Shaping a minibinder against a winged helix-turn-helix protein

A tyrosine on one of the target's helices offers a binder two things, a ring to lie against and a hydroxyl for hydrogen bonding. The target is a bacterial winged helix-turn-helix domain-containing protein, and the binder is a 74-residue minibinder.

Target: MIEKIGTAAGEVWKALKTWKTVENDNEGMTIALLKKRTNLPNDILYEAIGWLAREDKIIFSTSNTKTVRISLKE

Starting binder: SSSKEEAIKVFEEIVKRHKEGGSSYEDFEKEVKEKFPDRKTLHTLLLIFRGSPKVSLDIIELLFNLLLDDEEDE

Predicted complex (target, then binder):
Amino acid sequence: MIEKIGTAAGEVWKALKTWKTVENDNEGMTIALLKKRTNLPNDILYEAIGWLAREDKIIFSTSNTKTVRISLKE
Amino acid sequence: SSSKEEAIKVFEEIVKRHKEGGSSYEDFEKEVKEKFPDRKTLHTLLLIFRGSPKVSLDIIELLFNLLLDDEEDE
């Protein structure tokens, strides 16, 4: 179980890195976009995001429309 | 039809009481599991953050609220 979460966290990390590089966008990705790009099941996706958050590798930002975006802390 | 809003409110109150009362993370986990016994993704997130000296309950709450929002759109 924990090993699968760590592997999924790597996939989320890669998607965030690719998004930053290709789109030249420091604001980050929404949950919906991450789900689409990683093809992870919802439960695993949220657990992977939690894993990265515990490792202090990501930033959550909220727009004035309450949309949450996730980006790499670097 | 209001189960999402009720869950958000219940969890918000638990987080608030934990912050104000200074209860242990273990007590927080116990209360969350009692109130949300069927929420396995939430339980896994609690496990991921266990033992972290810099646990942010706000991150756990944010992820749960996003998960609830995602479920409503399905």
């Amino acid at each position: 179980m924990i090993e699968k979460i760590g592997t999924a966290a790597g996939e989320v990390w890669k998607a965030l890195k690719t998004w930053k590089t290709v789109e030249n966008d420091n604001e980050g990705m929404t949950i919906a976009l991450l789900k689409k790009r990683t093809n992870l099941p919802n439960d695993i996706l949220y657990e992977a995001i939690g894993w990265l958050a515990r490792e202090d590798k990501i930033i959550f930002s909220t727009s004035n429309t309450k949309t949450v975006r996730i980006s790499l802390k670097e | 039809s209001s189960s999402k809003e009720e869950a958000i409110k219940v969890f918000e109150e638990i987080v608030k009481r934990h912050k104000e009362g200074g209860s242990s993370y273990e007590d927080f986990e116990k209360e969350v599991k009692e109130k949300f016994p069927d929420r396995k993704t939430l339980h896994t997130l609690l496990l991921i953050f266990r033992g972290s000296p810099k646990v942010s309950l706000d991150i756990i709450e944010l992820l749960f609220n996003l998960l609830l929002d995602d479920e409503e759109d399905e």

All structures and outcomes here are computed predictions, and none comes from an assay. Names such as Y46, that tyrosine, always denote target residues, while binder residues go by position. The binder's third helix lies along E47 to R54, and its fourth covers Y46, I31 and the strand residues F60 and V68. Each mutant is made from the running best, initially the starting binder.

We begin in the fourth helix with L to K at position 63 and L to D at position 67. The first leucine rests on I49 and F60, the second on Y46. Compared with the running best, the mutant is predicted to bind far more loosely. No reliable complex emerges, plausibly because two charges land on a greasy surface.

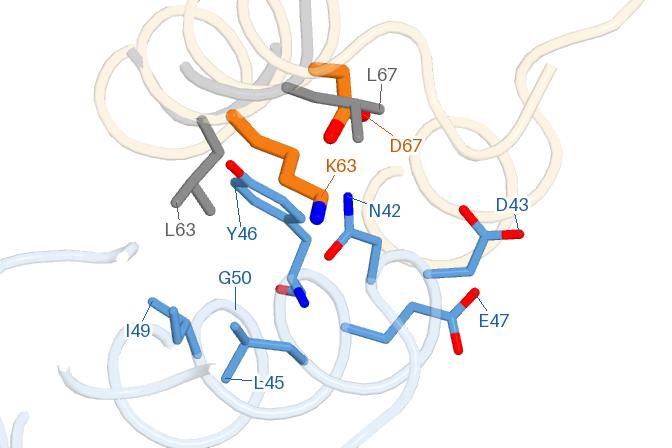
L to K at position 63 and L to D at position 67, overlaid on the earlier pose near Y46 and I49, with old side chains gray, new ones orange and target residues blue. Dashes in these pictures mark polar contacts in a single prediction; some don't hold up in repeat predictions, and the text doesn't count them.

Next come L to I at position 63, against I49 and F60, and L to S at position 66, whose leucine touches I31, Y46 and V68. The complex is expected to form less readily. The isoleucine trades I49 for Y46. The serine adds a hydrogen bond to Y46 but reaches neither I31 nor V68, which may be the greater cost.

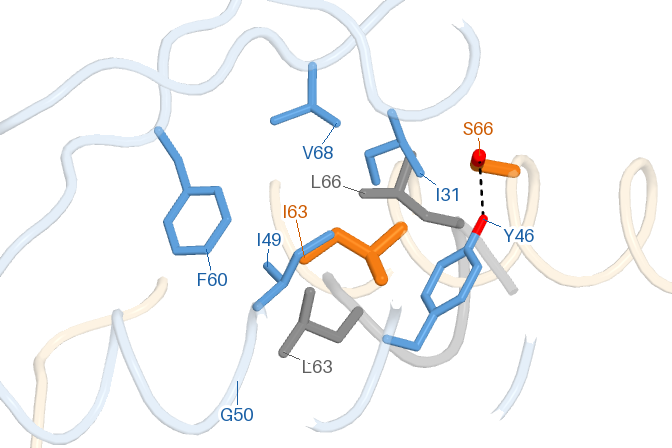
L to S at position 66 and L to I at position 63, with I31, Y46, F60 and V68.

Another mutant pairs A to L at position 7, off the interface, with T to I at position 44, which leans on E47. In silico, affinity should hardly change. The isoleucine keeps E47 and reaches M1, while position 41 loses its packing on D43, perhaps an even exchange.

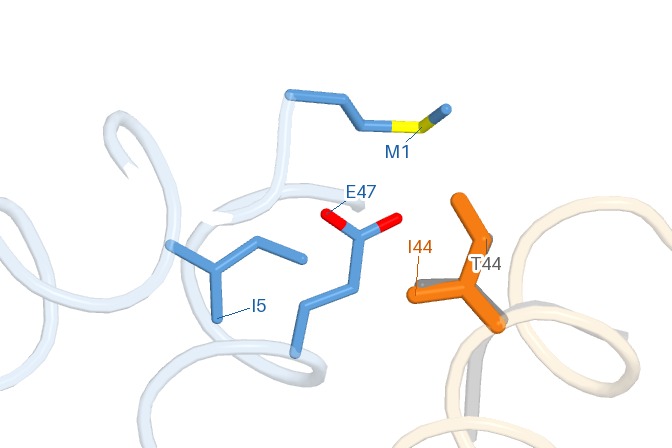
T to I at position 44, with M1, I5 and E47.

Now take F to D at position 49, I to W at position 59 and D to V at position 70. The phenylalanine covers G50, A53 and R54, and the isoleucine meets F60. The aspartate lies on Y46, forms a salt bridge with K35 and hydrogen-bonds to N42 and Y46. Predicted binding is much less tight. The tryptophan adds G50 and A53, but position 49 now only grazes R54, and valine cannot make the polar bonds at position 70. Either loss could be responsible.

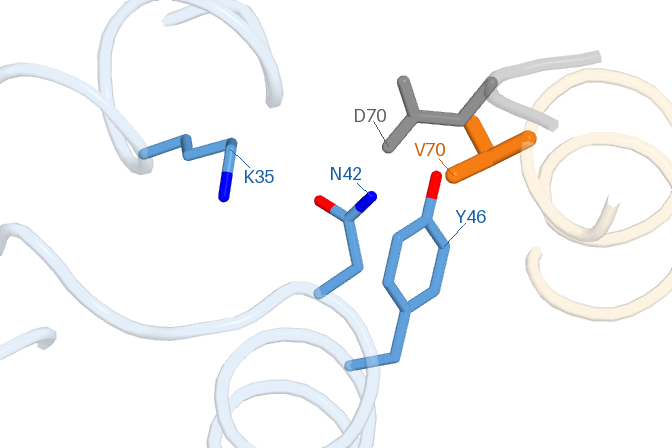
D to V at position 70, with K35, N42 and Y46.

The same phenylalanine and aspartate change in F to Q at position 49 and D to Q at position 70, joined by L to W at position 67, on Y46. Carrying these, the binder is expected to attach far less firmly. Position 49 makes only glancing contact, and the tryptophan gains a hydrogen bond to D43. Glutamine at position 70 keeps both hydrogen bonds but loses the salt bridge, so charge may matter there.

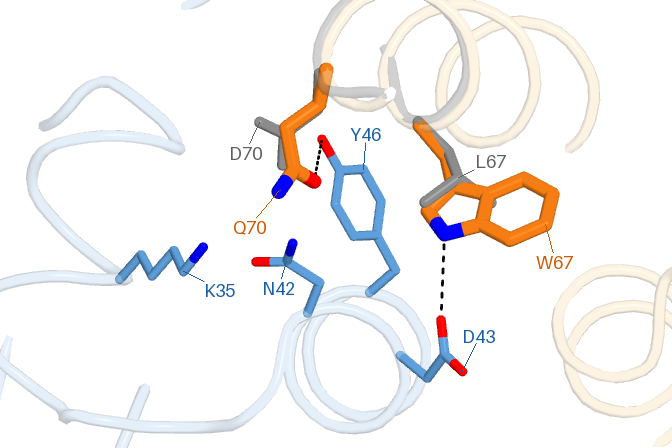
D to Q at position 70 and L to W at position 67, with K35, N42, D43 and Y46.

The binder is next altered by T to Y at position 44, beside E47, and L to P at position 66, whose backbone hydrogen-bonds to Y46. Its modelled grip is greatly loosened, and no dependable pose is found. Proline lacks the amide hydrogen a helix needs, making it the likelier culprit.

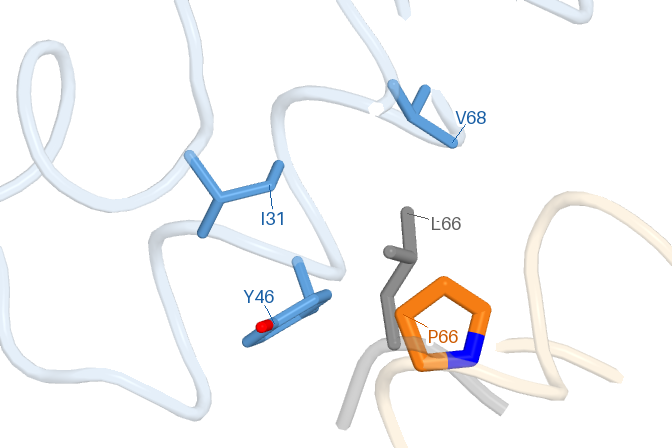
L to P at position 66, overlaid on the earlier pose beside I31, Y46 and V68.

L to F at position 45, which only brushes Y46, E47 and G50, comes with D to P at position 70, the partner of K35. Against the running best, they produce much looser predicted binding. The placement is uncertain, but proline removes the carboxylate and may distort the helix.

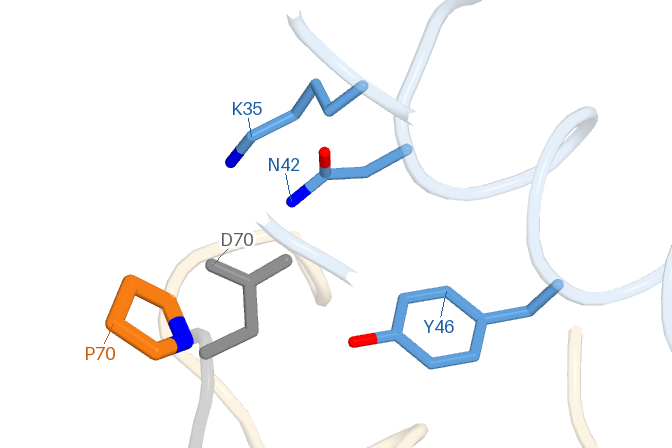
D to P at position 70, overlaid on the earlier pose beside K35, N42 and Y46.

Then come L to E at position 47, K to Y at position 54 in the loop between the third and fourth helices, and L to I at position 67. Only the last of the old residues steadily touches the target, at Y46. The complex is predicted to form more readily, and all three mutations carry forward in the new running best. The tyrosine settles on D56, the isoleucine stays on Y46, and the glutamate makes no steady contact. Positions 50 and 52 gain hydrogen bonds with R54, and position 55 meets A53. A better seated loop could explain the gain, though no mutation is tested alone.

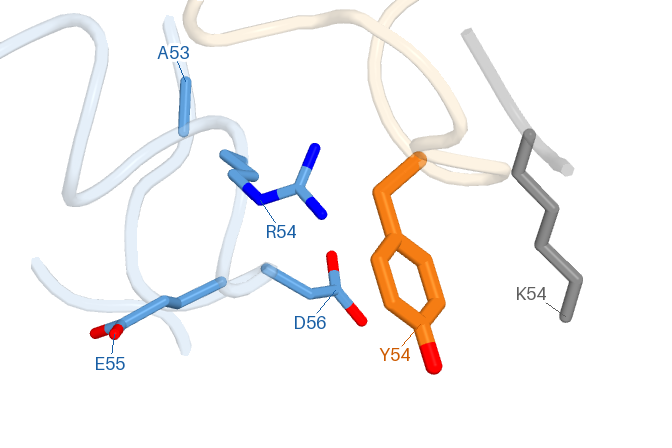
K to Y at position 54, with the old binder overlaid on the new pose near A53, R54 and D56.

We turn to L to V at position 63, now touching just F60, and L to F at position 66, lying on I31 and V68. In silico, the pair should lower affinity. Valine keeps F60, and phenylalanine adds packing on Y46 and F60 but loses the backbone hydrogen bond to Y46. Extra bulk apparently need not mean a better fit.

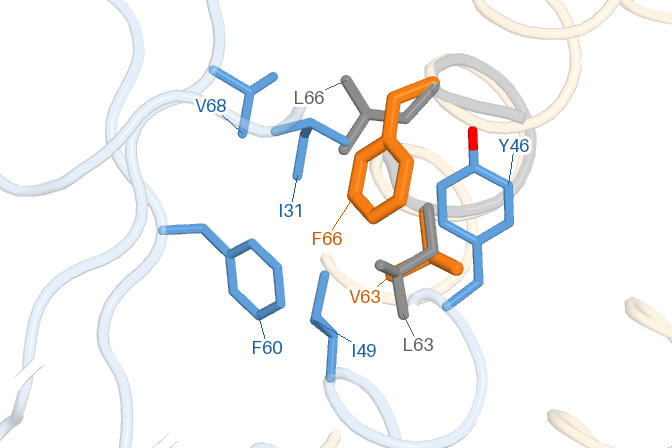
L to F at position 66 and L to V at position 63, with I31, Y46, F60 and V68.

T to I at position 41, T to N at position 44 and Y to K at position 54 replace a light touch around D43 and packing on E47 and D56. They probably leave the binder holding less tightly. Isoleucine rests on D43 and asparagine hydrogen-bonds to E47, but lysine scarcely reaches D56, and the loop loses its contact with A53 and one bond to R54. This fits the idea that the ring steadies the loop.

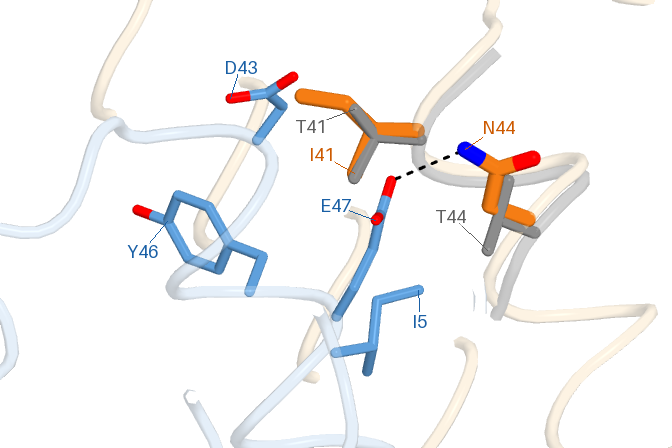
T to I at position 41 and T to N at position 44, with D43, Y46 and E47.

R to L at position 50, whose backbone bonds to R54, accompanies L to Y at position 63, on F60. With these, the binder is predicted to attach much less firmly. The backbone bond survives, and the tyrosine reaches Y46, I49 and G50 as well. However, position 66 loses I31 and position 70 its bond to Y46, as though the ring wedges the helix away.

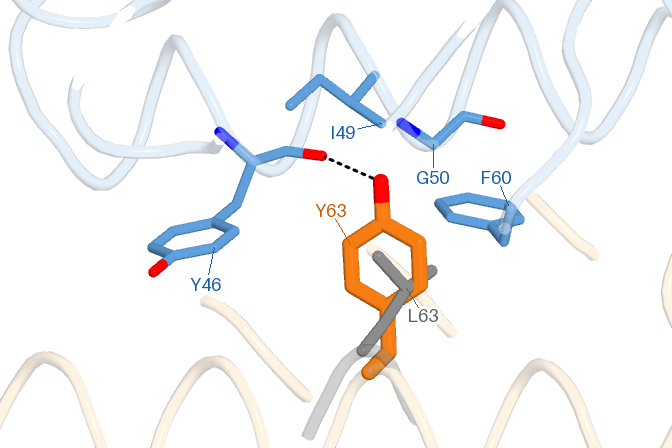
L to Y at position 63, with Y46, I49, G50 and F60.

The loop is altered by S to T at position 52, which hydrogen-bonds to the R54 backbone, and Y to I at position 54, on D56. The computed grip loosens. Threonine still touches R54 but drops the bond, isoleucine finds no steady partner, and positions 50 and 55 let go too. The loop's contacts seem to depend on one another.

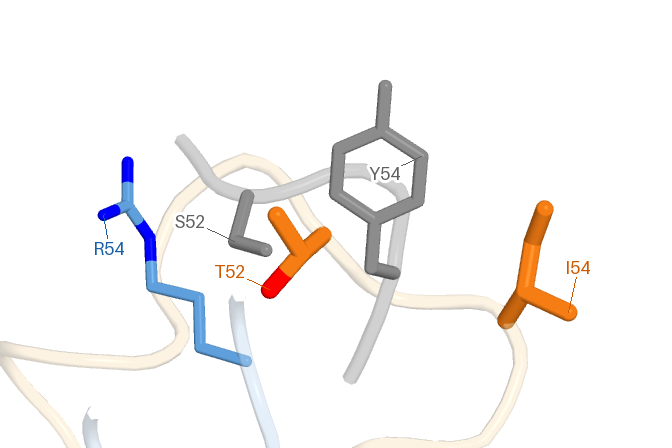
Y to I at position 54 and S to T at position 52, with the old binder overlaid on the new pose near R54.

L to I at position 63, against F60, returns with D to N at position 73, which has no steady contact. Compared with the running best, this produces tighter predicted binding, and both mutations are kept. Isoleucine stays on F60, asparagine remains free, and packing on R54 and V68 is actually lost at positions 49 and 62, so the contacts do not explain the gain. It does point to the serine at position 66 as the earlier liability, although the background has since changed.

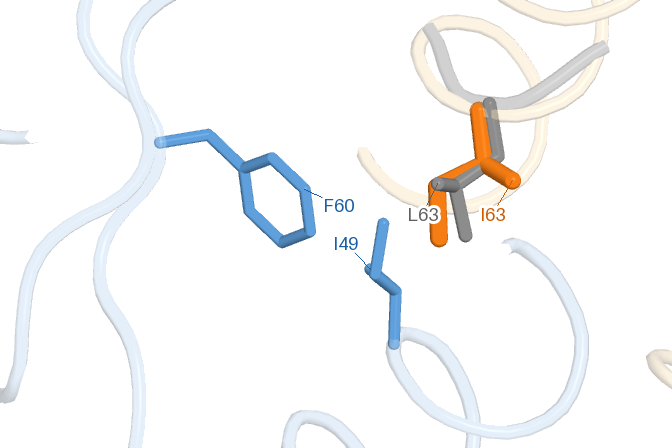
L to I at position 63, with I49 and F60.

S to G at position 52 and D to Y at position 70 replace the partners of the R54 backbone and of K35, N42 and Y46. The modelled complex forms far less readily. Glycine hardly meets R54, and position 54 leaves D56. The new tyrosine lies against I31, N42 and Y46 without polar bonds, so both ends of the interface appear to suffer.

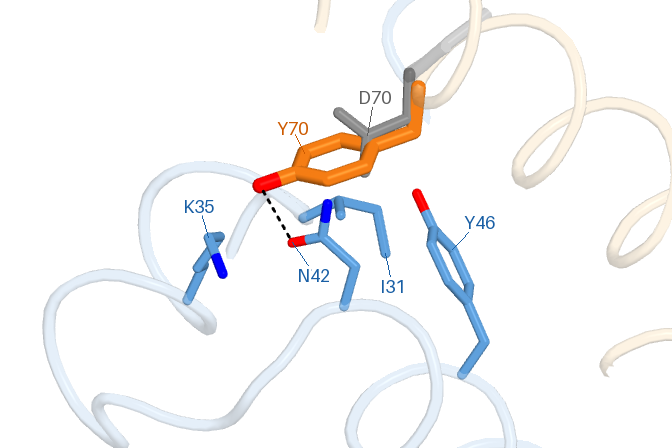
D to Y at position 70, with I31, K35, N42 and Y46.

Consider I to M at position 48, I to V at position 63 and L to V at position 66. Position 48 nestles among I5, E47, W51 and R54, and the other two cover F60, I31 and V68. In silico, affinity should fall sharply. No trustworthy pose results, perhaps because hydrophobic packing changes on both helices at once.

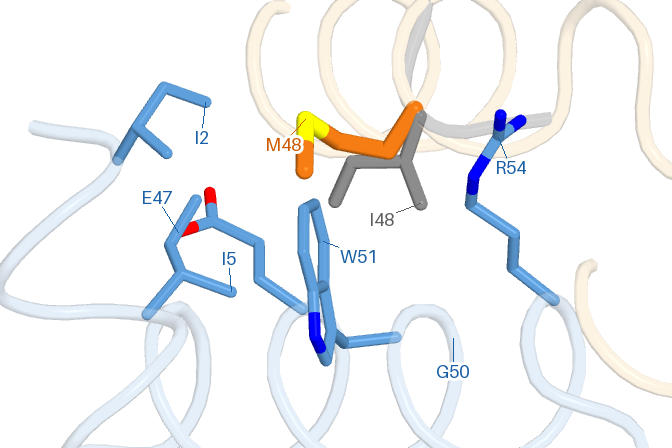
I to M at position 48, overlaid on the earlier pose among I5, E47, W51 and R54.

I to Y at position 48 and L to V at position 66 revisit two of those sites, alongside E to K at position 74, which hydrogen-bonds to N42. The binder probably holds much less tightly. The pose shifts, with tyrosine leaving I5, W51 and R54, valine touching only Y46, and lysine losing N42. The ring may be too large for its niche and the valine too short for its own.

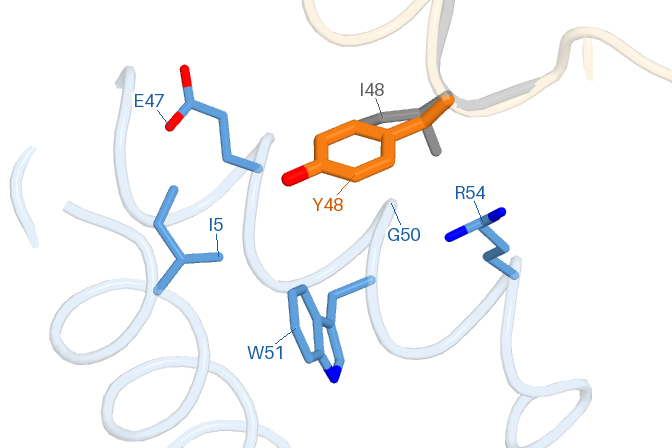
I to Y at position 48, with the old binder overlaid on the new pose near I5, W51 and R54.

The best design overall therefore carries L to E at position 47, K to Y at position 54, L to I at positions 63 and 67, and D to N at position 73. Its interface is modelled with confidence, and it is predicted to bind better than the start.

Final binder: SSSKEEAIKVFEEIVKRHKEGGSSYEDFEKEVKEKFPDRKTLHTLLEIFRGSPYVSLDIIELIFNLILDDEENE

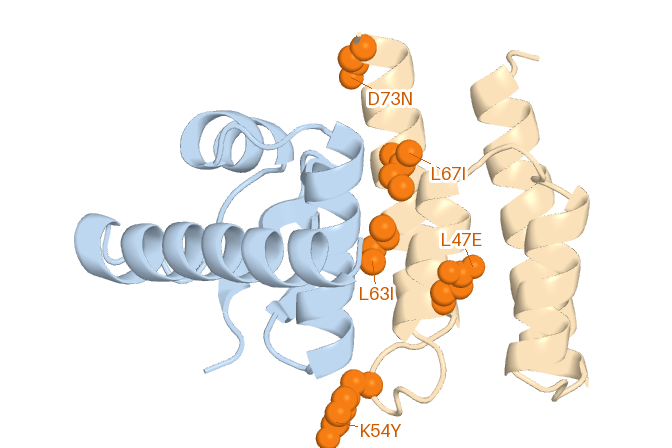
The whole final complex, with the target pale blue, the binder pale orange and the side chains that differ from the start as orange spheres.

For this target, the predictions favor medium-sized aliphatic side chains at the core: isoleucine at position 48 against I5 and W51, aliphatic residues at positions 59, 62 and 63 over F60, leucine at position 66 spanning I31 and V68, and isoleucine or leucine at position 67 on Y46. They favor phenylalanine at position 49 over G50, aspartate at position 70 to join K35, N42 and Y46, and a loop with serine at position 52 on R54 and tyrosine at position 54 on D56. Since the mutations came in groups, each preference is an inference. The predictions argue against charges on the hydrophobic face, proline in the fourth helix, rings at positions 48, 63 and 66, and giving up the aspartate's polar bonds for extra packing.